# A nanobody against a Flavobacteriales thioredoxin domain protein

The target is a thioredoxin domain-containing protein from a Flavobacteriales bacterium.

Target sequence: MNDRKTHPKLNYINIFLVTLHMGLPIITKIENRKQFQQYLETNPGVFVVKFGAPWCAPCKVIEDKVHDYFDAMPDNVQCANINIDECLDVYGFLKTKKMIKGIPALLAYFQGNEHYIPDEFIDGTKDEDLKHFFTAVLEEAQG

Starting nanobody, numbered sequentially along the chain: QVQLQESGGGLVQPGGSLRLSCAASGTIFKFRVAGWYRQAPGKERELVASINRRGITSYAESVEGRFTISRDNVKNTLYLQMNSLKPEDTAMYYCRDSRVTSWGQGTQVTVSS

This is the structural model for those sequences.
């Protein structure tokens, strides 16, 4: 059941440089675009949102890895793990604007960015893309 | 603090074109999520176009197809190419980056016959 010990998750030096702590509670629902905008406006440093779904097989491929990354984030990174079936307004808007092509997707908004174009984004399941994405998030969060 | 300087505005006839430029002061500047805004007299400032570090763009519906935002990473400059200009495009134009909270003086665009 616990795959973290057998994963090549976080197989890199940069994770041990991050202070391990609980961080902010992970957001699991964003009701509409107004609430999404509020998260951008109150961004403590970086706002990271993952879009996925329980029926999405590629989402399962990265589920544990993203969970580990989220758990390692400092207190000024607000993470969200969103099921698109429960977030149709925000997901539909971002897809119409071509910020997202499908799931799984990860978007990062740096503090000061209060509009829908993300500072960083990835889709797909490649470990190198995940590493680059979360490295950029940590670099921004550290200041 | 980084300051942004807008230029390239002017008086142009309907159907004409202008290219706005946004230069940054300071020793280290890299545009992150940057955009062009405009404000006509008596109206609120509105986002016209935006671009992120990967070159992904977005436009207000009123300018889509006529305006193009771009960036030059070597010159570290943001541009707005405005084609097929209309009188309703008349406004003071400002650039902004997500890390900059102040507004510059802007550059006036006037479209009139």
């Amino acid at each position: 059941m616990n795959d973290r010990k057998t994963h090549p998750k976080l197989n890199y030096i940069n994770i041990f440089l991050v202070t391990l702590h609980m961080g902010l509670p992970i957001i699991t629902k964003i009701e509409n675009r107004k609430q999404f905008q509020q998260y951008l406006e109150t961004n403590p440093g970086v706002f990271v949102v993952k879009f996925g779904a329980p029926w999405c097989a590629p989402c399962k491929v990265i589920e544990d890895k993203v969970h580990d990354y989220f758990d390692a984030m400092p207190d000024n990174v607000q993470c969200a793990n969103i099921n698109i079936d429960e977030c149709l307004d925000v997901y539909g808007f971002l897809k119409t604007k071509k910020m997202i092509k499908g799931i799984p997707a990860l978007l990062a908004y740096f503090q000061g960015n209060e509009h829908y174009i993300p500072d960083e984004f990835i889709d797909g399941t490649k470990d190198e893309d995940l590493k680059h994405f979360f490295t950029a998030v940590l670099e921004e969060a550290q200041g | 603090q980084v300051q942004l300087q807008e230029s390239g505005g002017g008086l142009v006839q309907p159907g004409g074109s202008l290219r706005l430029s946004c230069a940054a002061s300071g020793t280290i500047f890299k545009f992150r999520v940057a955009g062009w805004y405009r404000q006509a007299p008596g109206k609120e400032r509105e986002l016209v176009a935006s671009i992120n570090r990967r070159g992904i763009t977005s436009y207000a519906e009123s300018v889509e197809g006529r305006f193009t935002i771009s960036r030059d990473n070597v010159k570290n400059t943001l541009y707005l190419q405005m084609n097929s200009l209309k009188p309703e495009d008349t406004a003071m134009y400002y650039c902004r980056d997500s890390r900059v909270t102040s507004w510059g003086q802007g550059t006036q665009v006037t479209v009139s016959s």

All structures and binding effects described here are computed, and none has been measured.

## CDR1 at position 32

The first candidate carries R32F in the binder's CDR1. The starting design cannot be placed reliably on the target, so R32 has no assignable contacts. Predicted affinity rises sharply, and this design becomes the current lead. F32 rests against target F110, on a strand. Replacing a flexible, charged side chain with an aromatic ring probably supplies a hydrophobic anchor that helps settle the nanobody in one orientation.

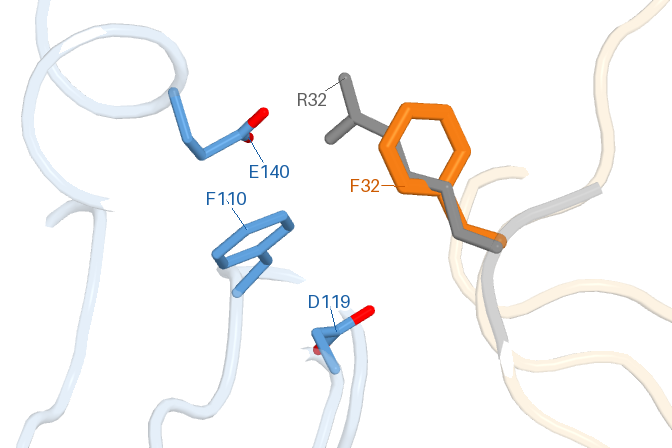
R32F near target F110, D119 and E140, with the old side chain in gray, the new one in orange and target residues in blue. Throughout, dashed lines are the polar contacts of just the one model drawn; only those that persist from model to model count as bonds in the text.

## CDR2 at the loop bearing Y116

S58G removes the side chain of a binder serine that hydrogen-bonds to target Y116 and lies against both Y116 and I117. The calculation disfavors the edit, and S58 stays. Glycine only grazes these residues and makes no hydrogen bond to them. The missing hydroxyl is a likely cause, perhaps together with a more flexible backbone.

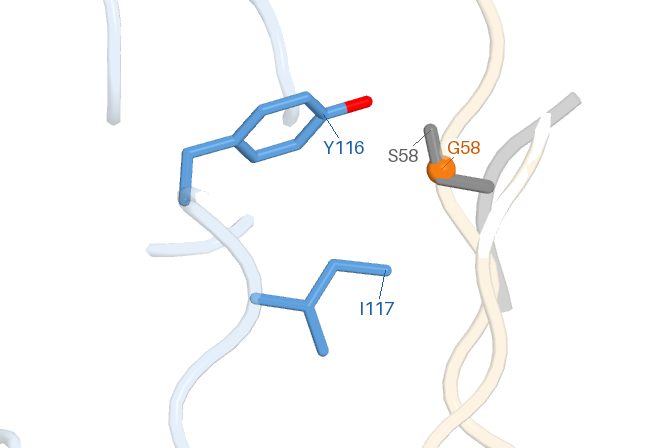
S58G beside target Y116 and I117.

## CDR1 at position 33

Binder V33 sits against target N113 and D119, and V33T exchanges one of its methyl groups for a hydroxyl. The result is a large predicted loss, so valine is kept. The model no longer finds a dependable binding geometry. Because threonine has nearly the shape of valine, polarity is the likelier problem: burying a hydroxyl is costly unless it finds a well-placed partner.

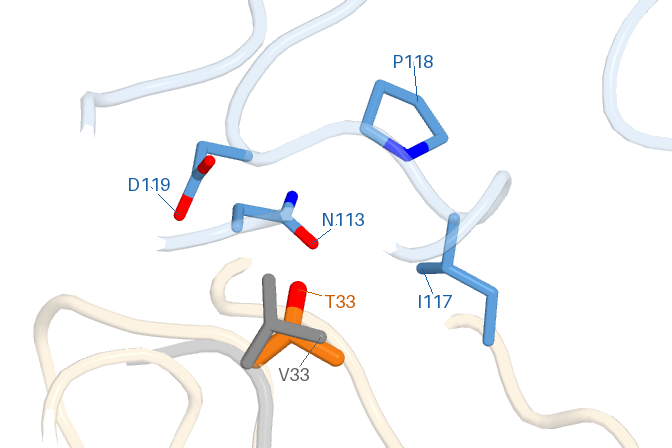
V33T laid onto the earlier design's pose, with target N113, I117, P118 and D119.

## CDR2 along the strand bearing F121

R54K changes a binder arginine that forms a salt bridge with target E120 and leans on F121. Predicted affinity holds steady, and the current lead retains R54. Lysine reproduces both interactions, suggesting that a positive charge on a long aliphatic stem is sufficient here.

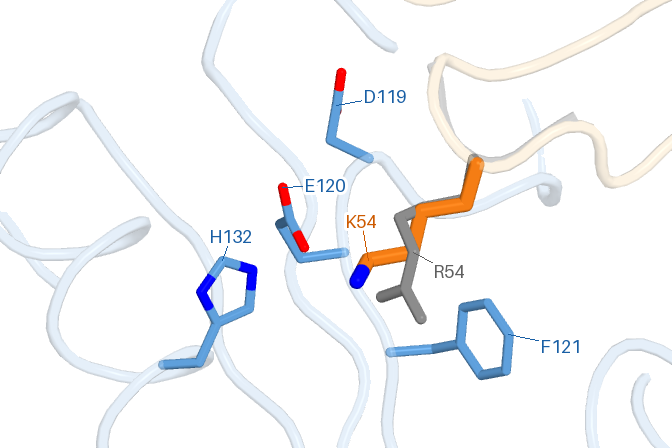
R54K with target D119, E120, F121 and H132.

Nearby, binder I56 contacts target M99 and F121, and I56A trims it to a methyl group. This is predicted to destabilize the complex severely, and the edit is dropped. The alanine design has no well-defined placement. Presumably the short side chain leaves this hydrophobic patch unfilled and removes an important support.

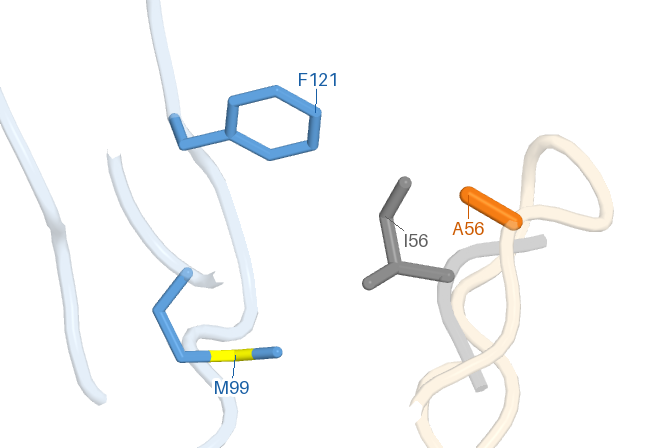
I56A near target M99 and F121.

The next candidate, I56M, puts a longer, unbranched side chain against the same target residues, M99 and F121. It gives a predicted gain and becomes the current lead, now carrying R32F and I56M. Methionine keeps both partners and also reaches I117 and P118, while binder S58 gives up its contact with I117. Its reach and flexibility probably let it cover the nonpolar patch more fully. The series from alanine through isoleucine to methionine fits that reading.

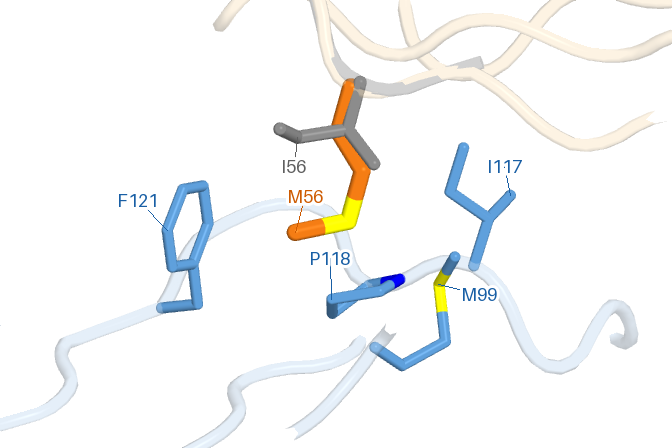
I56M among target M99, I117, P118 and F121.

## CDR3 at the loop bearing N113

In CDR3, binder S98 lies against target N113, and S98T adds a methyl group to it. The calculation shows no clear preference, so serine remains. Threonine keeps N113 and also touches G112. There seems to be room for a slightly larger residue, although the extra contact brings no evident benefit.

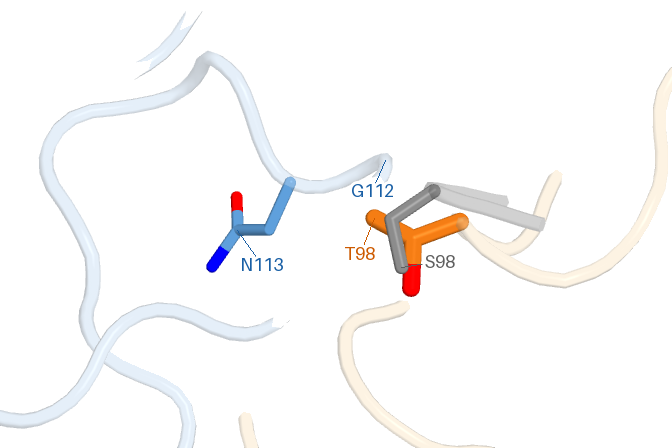
S98T beside target G112 and N113.

S98H replaces the same serine, the neighbor of target N113, with an imidazole ring. Predicted affinity falls steeply, and the edit is not kept. Histidine touches G112 and forms a hydrogen bond to D119, but loses N113. The contacts alone do not account for so large a drop, though the ring may be too bulky for a site that accepts serine and threonine. A new hydrogen bond does not guarantee a better interface.

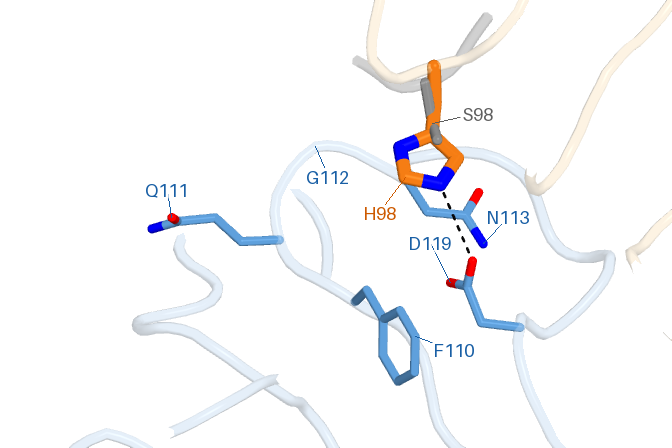
S98H with target F110, Q111, G112, N113 and D119.

## CDR2 around I117 and P118

T57R introduces a long, positive side chain where binder T57 only brushes target M99 and I117. Predicted binding is essentially unchanged, and T57 is retained. Arginine makes the same glancing contacts, which suggests that this position lies at the rim of the interface.

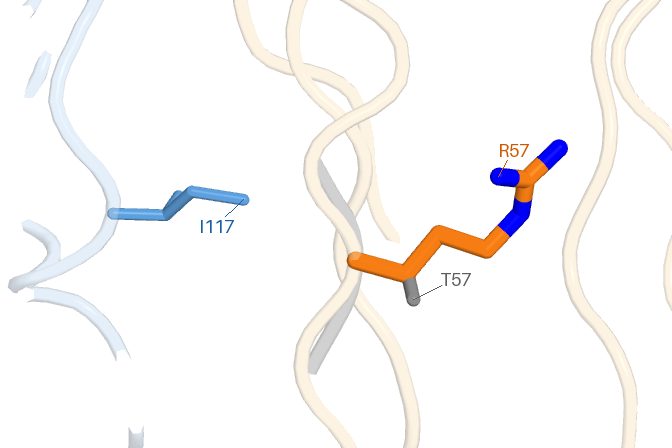
T57R near target I117.

Binder N52 rests on target I117 and hydrogen-bonds to the backbone of P118. N52M replaces its amide with a longer, nonpolar side chain. The calculation strongly disfavors this candidate, and the current lead stands. No reliable arrangement of the complex emerges. Methionine's side chain cannot supply the amide's hydrogen bond, and its length may also crowd the site.

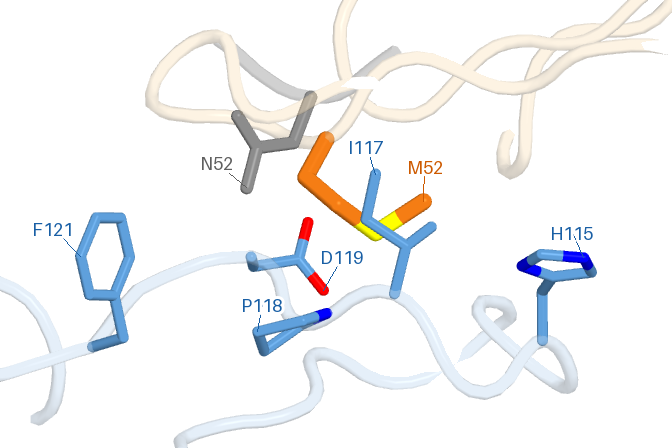
N52M laid onto the earlier design's pose, with target H115, I117, P118, D119 and F121.

N52V sets a compact, branched side chain in place of that asparagine, at its contacts with target I117 and P118. A large predicted loss follows, and asparagine stays. The nanobody's placement is again uncertain. Since valine is small, excess length cannot explain both results, and the missing hydrogen bond to the backbone is a more plausible common cause.

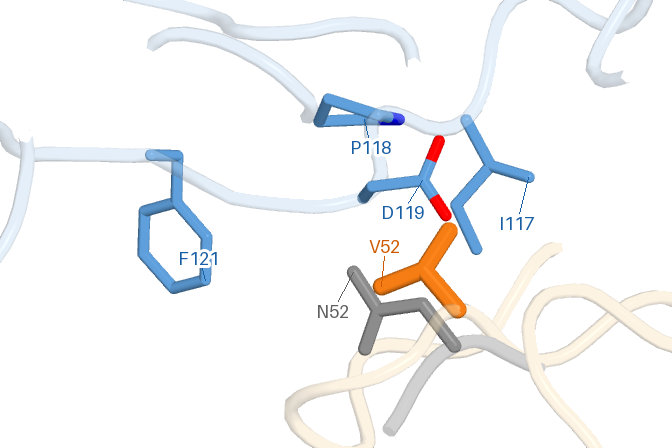
N52V laid onto the earlier design's pose, with target I117, P118, D119 and F121.

T57K returns to the binder threonine that skims target M99 and I117. Predicted affinity hardly moves, and the edit is set aside. Lysine remains just as peripheral, although binder S50 now contacts I117. Like arginine, it appears to find no acidic partner that would make use of its charge.

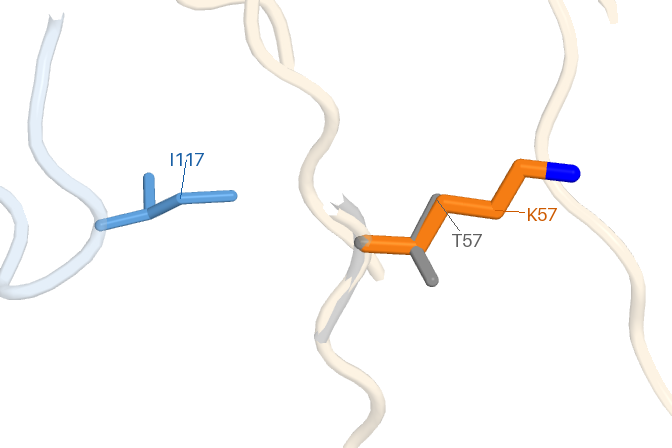
T57K near target I117.

S58T enlarges the binder serine that, in the current lead, touches target Y116 and hydrogen-bonds to it. The edit is neutral in the calculation, so S58 is kept. Threonine preserves both interactions. Alongside the glycine result, this suggests that the hydroxyl matters and an extra methyl group does not.

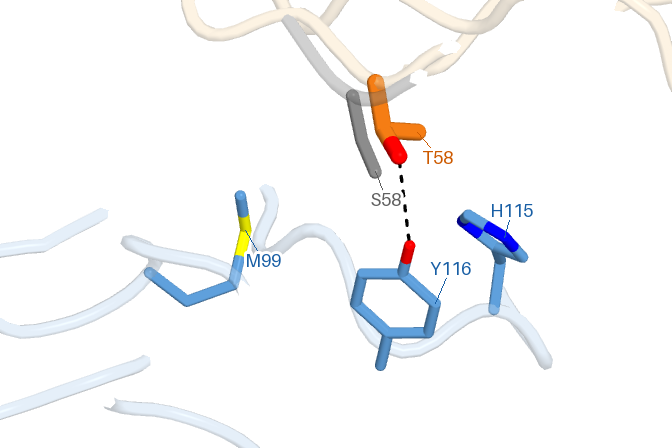
S58T with target M99, H115 and Y116.

N52D converts the binder amide that meets target I117 and the P118 backbone into a carboxylate of nearly identical shape. It is predicted to destabilize the complex greatly and is not adopted. The model cannot settle on a binding mode. Proline has no backbone NH, so its carbonyl must be the hydrogen-bond partner, and charged aspartate cannot donate to it. Repulsion from target D119 may add to the cost, but the lack of a side-chain donor is what methionine, valine and aspartate share.

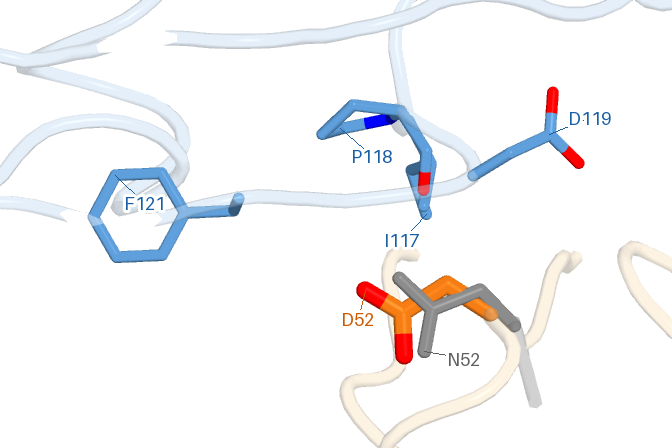
N52D with target I117, P118, D119 and F121.

## CDR1 beside N113 and D119

V33N places an amide where binder V33 meets target N113 and D119. Predicted affinity falls a long way, and valine remains. As with threonine, the complex has no trustworthy geometry. Both substitutes are polar, so the site probably needs a compact nonpolar side chain, even though its target partners carry polar groups.

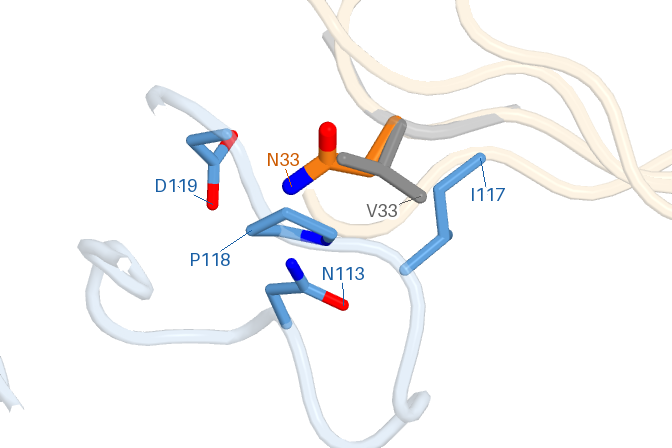
V33N laid onto the earlier design's pose, with target N113, I117, P118 and D119.

## The assembled interface

The best design overall carries R32F and I56M. The calculation favors it strongly over the start, and its interface is modelled with moderate confidence.

Final nanobody sequence: QVQLQESGGGLVQPGGSLRLSCAASGTIFKFFVAGWYRQAPGKERELVASINRRGMTSYAESVEGRFTISRDNVKNTLYLQMNSLKPEDTAMYYCRDSRVTSWGQGTQVTVSS

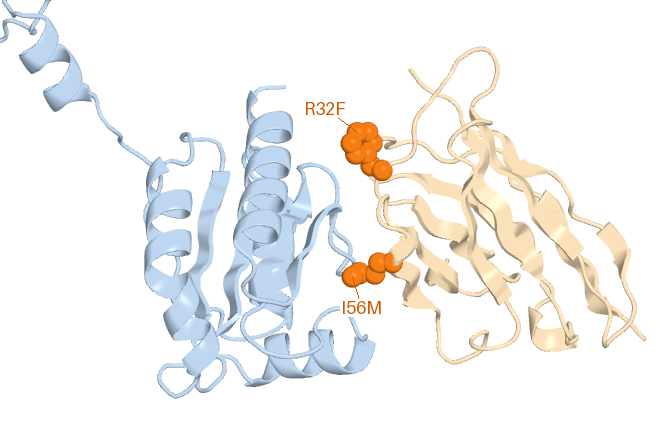
The whole final complex, with the target in pale blue, the binder in pale orange and the side chains that differ from the start as orange spheres.

## What this target wants from a binder

The predictions favor a binder that covers the target's strands and loop from F110 to F121, with nonpolar side chains at three positions. Binder F32 supplies an aromatic ring against target F110, V33 fits compactly against N113 and D119, and the long, flexible M56 spans M99, I117, P118 and F121.

Among the polar positions, the calculation favors asparagine at binder 52, apparently as a donor to the target's P118 carbonyl. Serine or threonine suits position 58, where it bonds to target Y116, and position 98, beside target N113. Arginine or lysine at 54 pairs with target E120, though no uncharged residue was tried there. Position 57 accepts threonine, arginine and lysine alike. Binder L47 also contacts target H115, and binder R99 forms a salt bridge with target E140, but neither was varied, so their importance is unknown.

The predictions argue most strongly against polar residues at binder position 33, loss of the amide at 52, a very short side chain at 56 and a bulky histidine at 98. To a lesser degree, they also disfavor glycine at 58.